# A nanobody against the strands and loops of Peptidase S24

The binder covered a patch of strands and loops on Peptidase S24 from a Holosporales bacterium. The strands carried mostly nonpolar side chains, while the neighboring loops were rich in aspartate and glutamate. All structures and effects on binding described here were computed, and none was tested by experiment.

Target sequence: MSDQNTPLFQSILSSSFVTKTGADSHQALDLNKLLMPHPITTFFVRVQSDAMICDNINKEDILIVDKSLTPKHNDIIIAILDGEQLVRRLIKEKDHIFLSSNGGKDLRPIEEDSDFSVWGVVTYIIHKVSS

Starting nanobody: QVQLQESGGGLVQPGGSLRLSCAASGLTSSTNAMGWFRQAPGKEREFVAMIKRRSGRTDYADSVKGRFTISRDNGKNTVYLQMDSLKPEDTAVYYCAATQDLAPGLTTAEQYSSWGQGTQVTVSS

A model of the two together, with the target as the first chain:
């Protein structure tokens, strides 16, 4: 009935995350090192729109964005489109670029006369589940 | 295969004007911007001006703002650099370049993958 299992907790916690039971817990996961491997080019962006909710990005989530990365197909990016900053999924098909939102249901082509650039690539989404 | 050919360089007196041209062939829809860089003797190549191919948005190095104007023809395959109020410190080899890089700032030479052979501009009295 309950899924609580003490051996599972120990097994799960021994890999990339060190438990808090040791006296030297600073050997544990360092979130600054994990989330900011390139701190000069890494930025935090607070999501202000529901456009990407079907891509698991909720309003108020914190995005960790790295400006040094080259954007690839299917990356979540901060796009600048005609001066507007948008959180979108980048779709690169042959010679065409689209910005995807709403889980792929909204696919916006980049027009010939629009001003488009990629400000940075989203590497992490920090979603607070408990208020 | 992108190929770039500069023309229009020469000798001009201080305060004079020149217009450089860069004819491009083999540009694809993935070409994002074209620009001009320059290299004076003993110095590294430095950014001069850039024009986004789709939008036509331009950017300039601070040292040339208000004096130089980048533009393009209607076909977007030829880029021009109008250089007014020339100074001796503008003396350099001027290079045309093209990039597919999507970054918002396109002001470093490492972002540009295609380059012309260069044209000499000399400003002396």

Residues are numbered sequentially along each chain, not by an antibody scheme, and edited positions always belong to the binder.

At the start, the binder's CDR1 loop rested S29 against target D95. In CDR2, K52, S55 and R57 gathered around target D115, and R54 lay against target E112. CDR3 covered the strands, with L102 on target I97, F116 and V118, and P104 on target I80, S117 and W119.

## 1. Positions 33 and 57

For this binder, A to Y at position 33 with R to S at position 57 was predicted to hinder binding. Binder A33 had made no steady contact, whereas R57 had formed a salt bridge with target D115, which serine cannot supply. The variant could not be placed reliably, and the two effects could not be separated. The starting design remained the current lead.

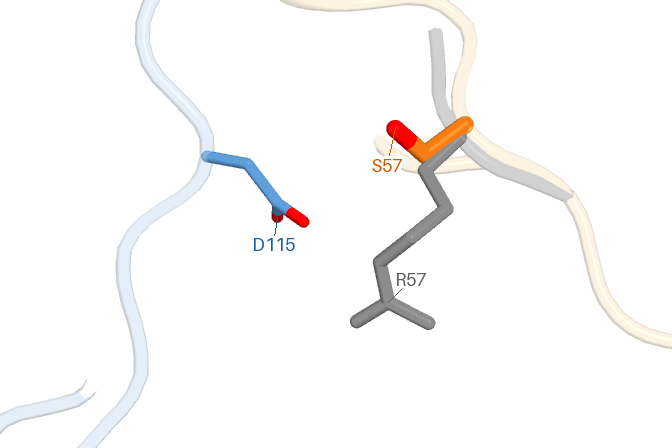
R to S at position 57 near target D115, overlaid on the earlier pose, with the old side chain gray, the new one orange and the target's residues blue. Only one of the repeated predictions is pictured each time, with dashes for its possible hydrogen bonds; a bond that most other predictions lack is treated as absent in the text.

## 2. Position 57

The modeled interface after R to Q at position 57 was plausibly less stable. No dependable pose emerged. Glutamine is long and polar but uncharged, suggesting that the starting design relied on the salt bridge to target D115. The edit was dropped.

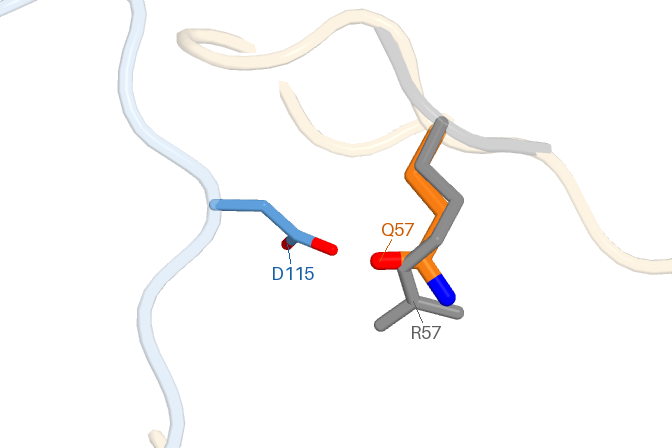
R to Q at position 57 near target D115, overlaid on the earlier pose.

## 3. Position 54

With R to P at position 54, the target was expected to be held more weakly. The arginine had lain against target E112. Proline removes a positive charge beside an acidic loop and restricts the backbone; either could have mattered, but the variant's placement was too uncertain to tell. Arginine stayed.

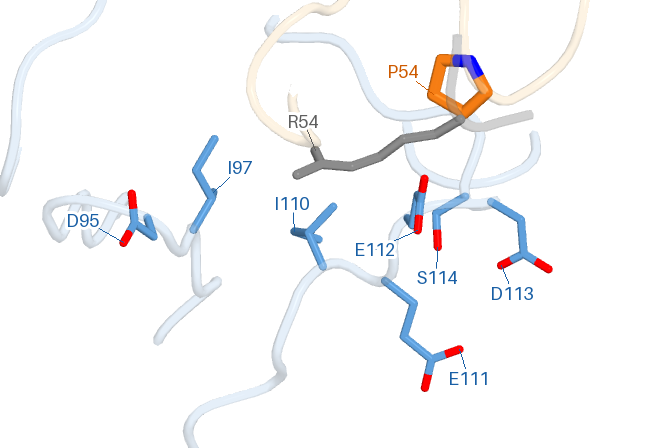
R to P at position 54, with target D95, I97 and I110 through S114.

## 4. Positions 103 and 104

For this binder, A to S at position 103 with P to I at position 104 was predicted to help binding. Binder S103, like the alanine, only grazed the target. I104 gave up target I80, kept S117 and W119, and added packing and a backbone hydrogen bond with V118. Unlike proline, isoleucine has an amide hydrogen to offer a strand, a plausible source of the gain, although neither edit was tried alone.

Nearby, binder L102 traded packing on target V118 for L90 and K92, and binder R57 gained a hydrogen bond to target S117. This variant became the current lead.

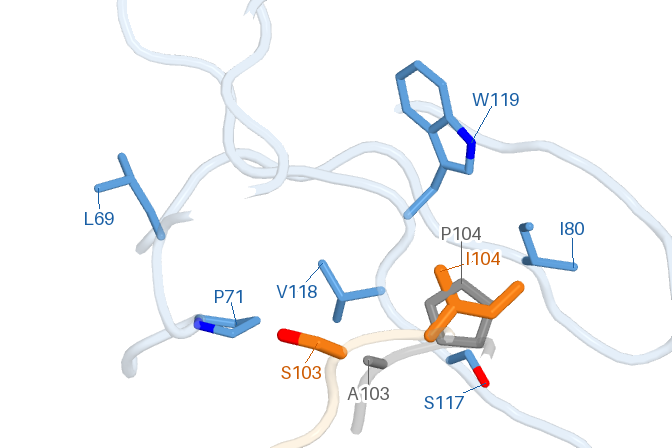
P to I at position 104 and A to S at position 103, with target L69, P71, I80 and S117 through W119.

## 5. Positions 54 and 103

The interface after R to L at position 54 and S to I at position 103 was predicted to be far less stable. In the current lead, R54 formed a salt bridge with target E112 and a hydrogen bond to the E111 backbone, both impossible for a leucine side chain. Isoleucine also added bulk where binder S103 had only brushed the target. Without a credible pose, neither edit could be singled out, and both were dropped.

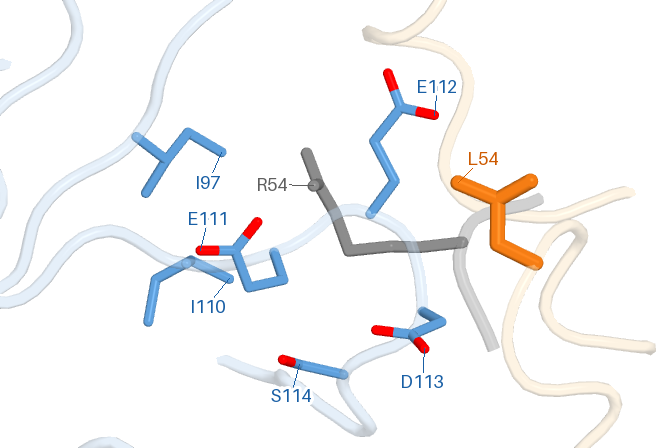
R to L at position 54, with target I97 and I110 through S114.

## 6. Positions 29 and 102

With S to H at position 29 and L to N at position 102, the target was expected to be held far more weakly. Binder S29 had hydrogen-bonded to target D95, and binder L102 had nestled among target L90, K92, I97 and F116. Small, polar asparagine seemed a poor match for that largely nonpolar site, though no reliable structure showed this. The current lead stood.

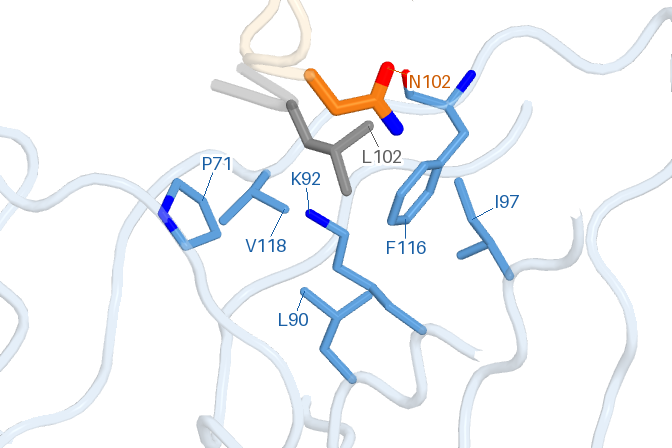
L to N at position 102, overlaid on the earlier pose, with target L90, K92, I97, F116 and V118.

## 7. Position 29

For this binder, S to H at position 29 alone was predicted to be roughly binding-neutral. Histidine replaced the hydrogen bonds to target D95 with packing against it. That tolerance pointed to asparagine at position 102 as the main liability in the preceding variant. Histidine was not carried forward.

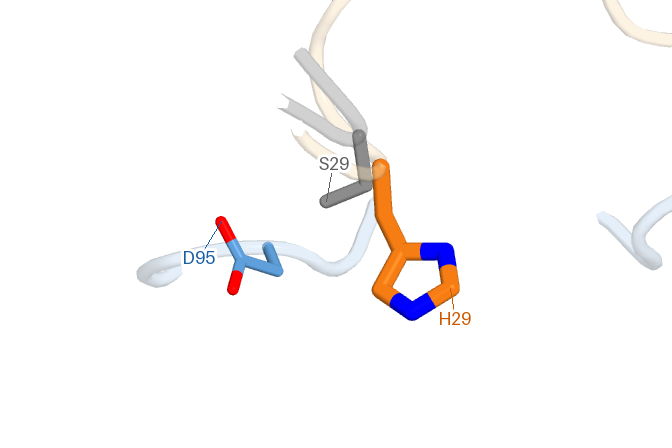
S to H at position 29 beside target D95.

## 8. Positions 29 and 30

The modeled interface after S to N at position 29 and S to Q at position 30 was plausibly more stable. Binder N29 lay against target D95 and kept a hydrogen bond to its backbone. Where binder S30 had made no steady contact, Q30 packed against target K94 and hydrogen-bonded to the backbone of E93 and K94. Its longer reach may have helped, but the gain belonged to the pair. Both edits entered the current lead.

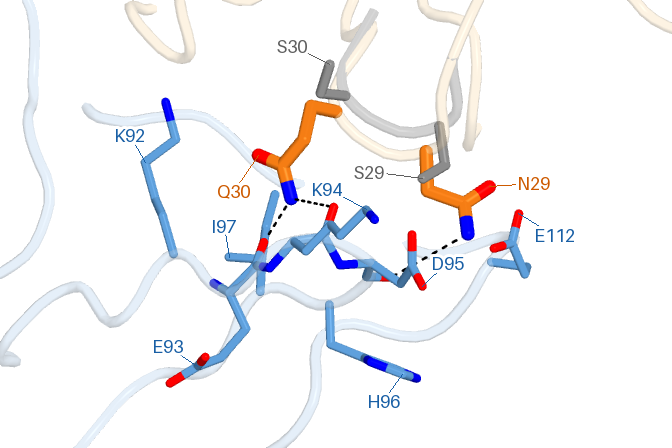
S to Q at position 30 and S to N at position 29, with target K92 through I97 and E112.

## 9. Positions 103 and 104

With S to G at position 103 and I to P at position 104, the target was expected to be held far more weakly. The variant found no convincing placement. Proline could not donate a backbone hydrogen bond to target V118, and glycine may have loosened CDR3. Neither edit was kept.

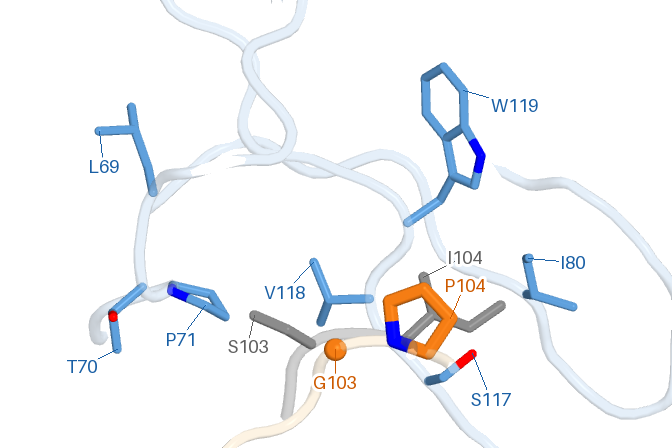
I to P at position 104 and S to G at position 103, with target L69 through P71, I80 and S117 through W119.

## 10. Positions 101 and 104

For this binder, D to N at position 101 with I to P at position 104 was predicted to hinder binding severely. Binder D101 had only skimmed target T70 and P71, and the new pose was uncertain. Two large losses now shared proline, implicating the backbone bond to target V118 without isolating it. The current lead was unchanged.

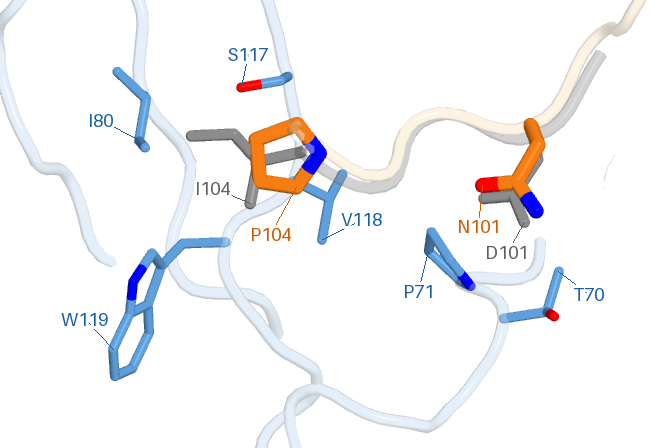
I to P at position 104 and D to N at position 101, with target T70, P71, I80 and S117 through W119.

## 11. Positions 52 and 104

The interface after K to Y at position 52 and I to L at position 104 was computed to be far less stable. Binder K52 had formed a salt bridge with target D115 and hydrogen bonds to S117 and the F116 backbone. Bulky, neutral tyrosine could have disrupted this network, while leucine reshaped the side chain facing target W119. No trustworthy pose resolved their roles, and both were discarded.

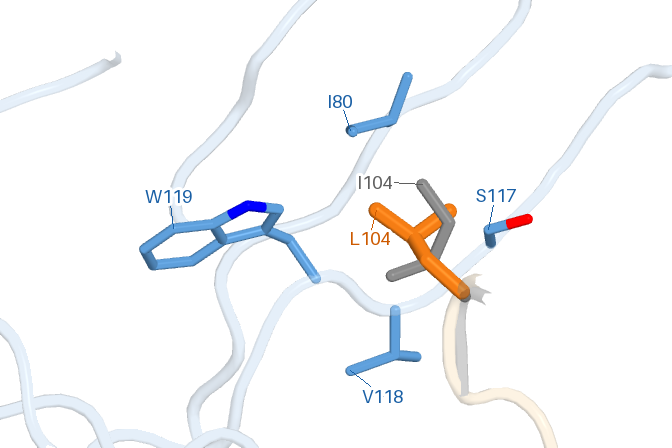
I to L at position 104, overlaid on the earlier pose, with target I80 and S117 through W119.

## 12. Positions 29 and 102

With N to H at position 29 and L to E at position 102, the target was expected to be held more weakly. Binder E102 kept the backbone bond to target V118 and gained a salt bridge with K92, but lost L90. Binder H29 scarcely reached target D95, and binder Q30 lost its bond to target E93.

Even with another new salt bridge, from binder R53 to target E112, the variant did not replace the current lead. The cost may have come from placing a charge against target I97 and F116, from sparser CDR1 contacts, or from both.

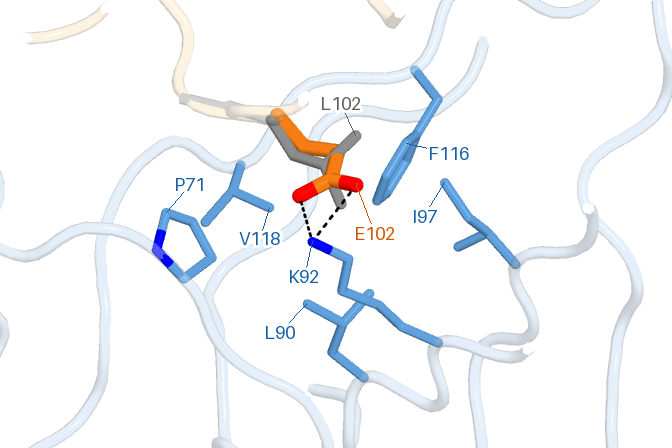
L to E at position 102, with target L90, K92, I97, F116 and V118.

## 13. Positions 102 and 104

For this binder, L to Y at position 102 with I to L at position 104 was predicted to be about binding-neutral. Both residues kept their backbone bonds to target V118. Binder Y102 still covered target K92, I97 and F116, though not L90, while binder L104 exchanged packing on target V118 for I80. Binder Q30 gained packing on target K92 and I97, and framework K76 paired with target D113.

Other large, mostly nonpolar side chains thus seemed acceptable, casting suspicion on tyrosine at position 52 in variant 11. The current lead was retained.

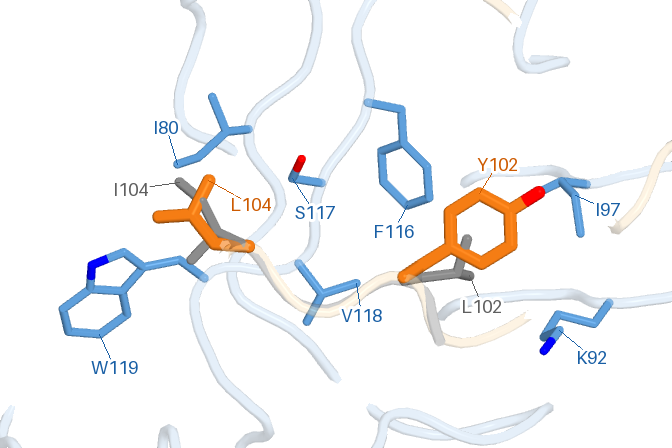
L to Y at position 102 and I to L at position 104, with target I80, K92, I97 and F116 through W119.

## 14. Position 55

The modeled interface after S to G at position 55 was plausibly more stable. Serine had rested on target D115, whereas glycine formed backbone-to-backbone hydrogen bonds with target E112 and S114. Its small size and conformational freedom probably let the loops fit more closely.

Binder R53 gained a salt bridge with target E112, and binder R54 left target I110 while reaching I97 and the D95 backbone. Although binder Q30 lost its hydrogen bonds to target E93 and K94, this variant became the current lead.

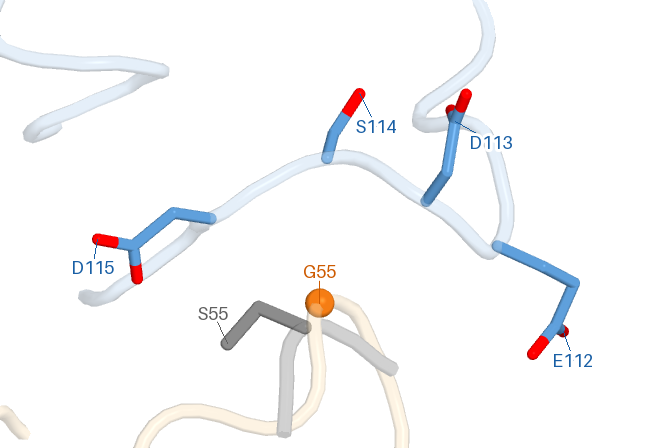
S to G at position 55, with target E112 through D115.

## 15. Position 57

With R to Q at position 57, the target was expected to be held about equally tightly. By now binder R57 made only glancing contact with target D115, against which glutamine packed. The same edit had been unfavorable in variant 2, probably because there had then been a salt bridge to lose. Arginine was kept.

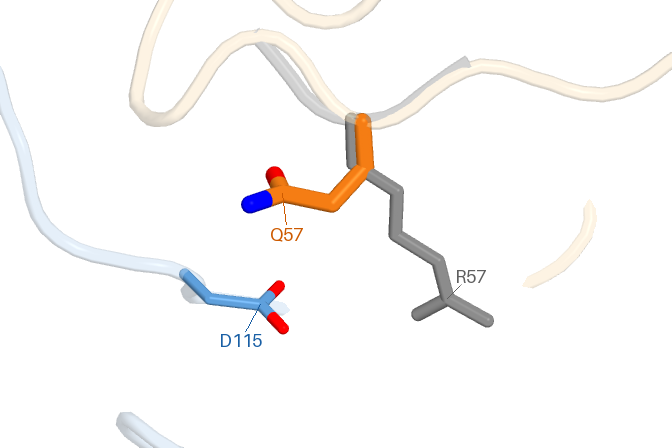
R to Q at position 57 beside target D115.

## The resulting design

Variant 14 was the best overall. It carried S to N at position 29, S to Q at position 30, S to G at position 55, A to S at position 103 and P to I at position 104. Its predicted binding was far better than that of the start, with moderate confidence in the modeled interface.

Final sequence: QVQLQESGGGLVQPGGSLRLSCAASGLTNQTNAMGWFRQAPGKEREFVAMIKRRGGRTDYADSVKGRFTISRDNGKNTVYLQMDSLKPEDTAVYYCAATQDLSIGLTTAEQYSSWGQGTQVTVSS

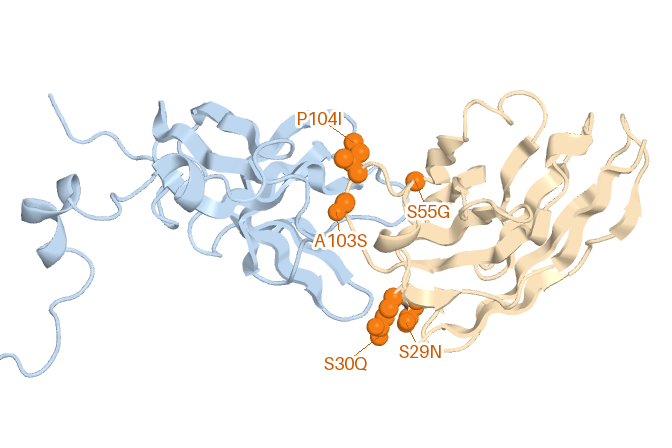
The final complex, with the target pale blue, the binder pale orange and side chains that differ from the start as orange spheres.

## What the target wanted

On the strands, the predictions favored large, mostly nonpolar residues at binder positions 102 and 104, covering target I97, F116 and W119 while both backbones bonded to V118. At the acidic loop, they favored K52 for hydrogen bonding, positively charged R54 near target E112, and glycine at position 55 for backbone pairing. Binder R53 and K76 added salt bridges to target E112. The binder's amides N29 and Q30 were favored as a pair beside target D95 and K94.

Arginine at position 57 seemed to matter only while it paired with target D115. The predictions argued against proline at position 54 and, on evidence from paired edits, against leucine there, tyrosine at 52, asparagine or glutamate at 102, and proline at 104.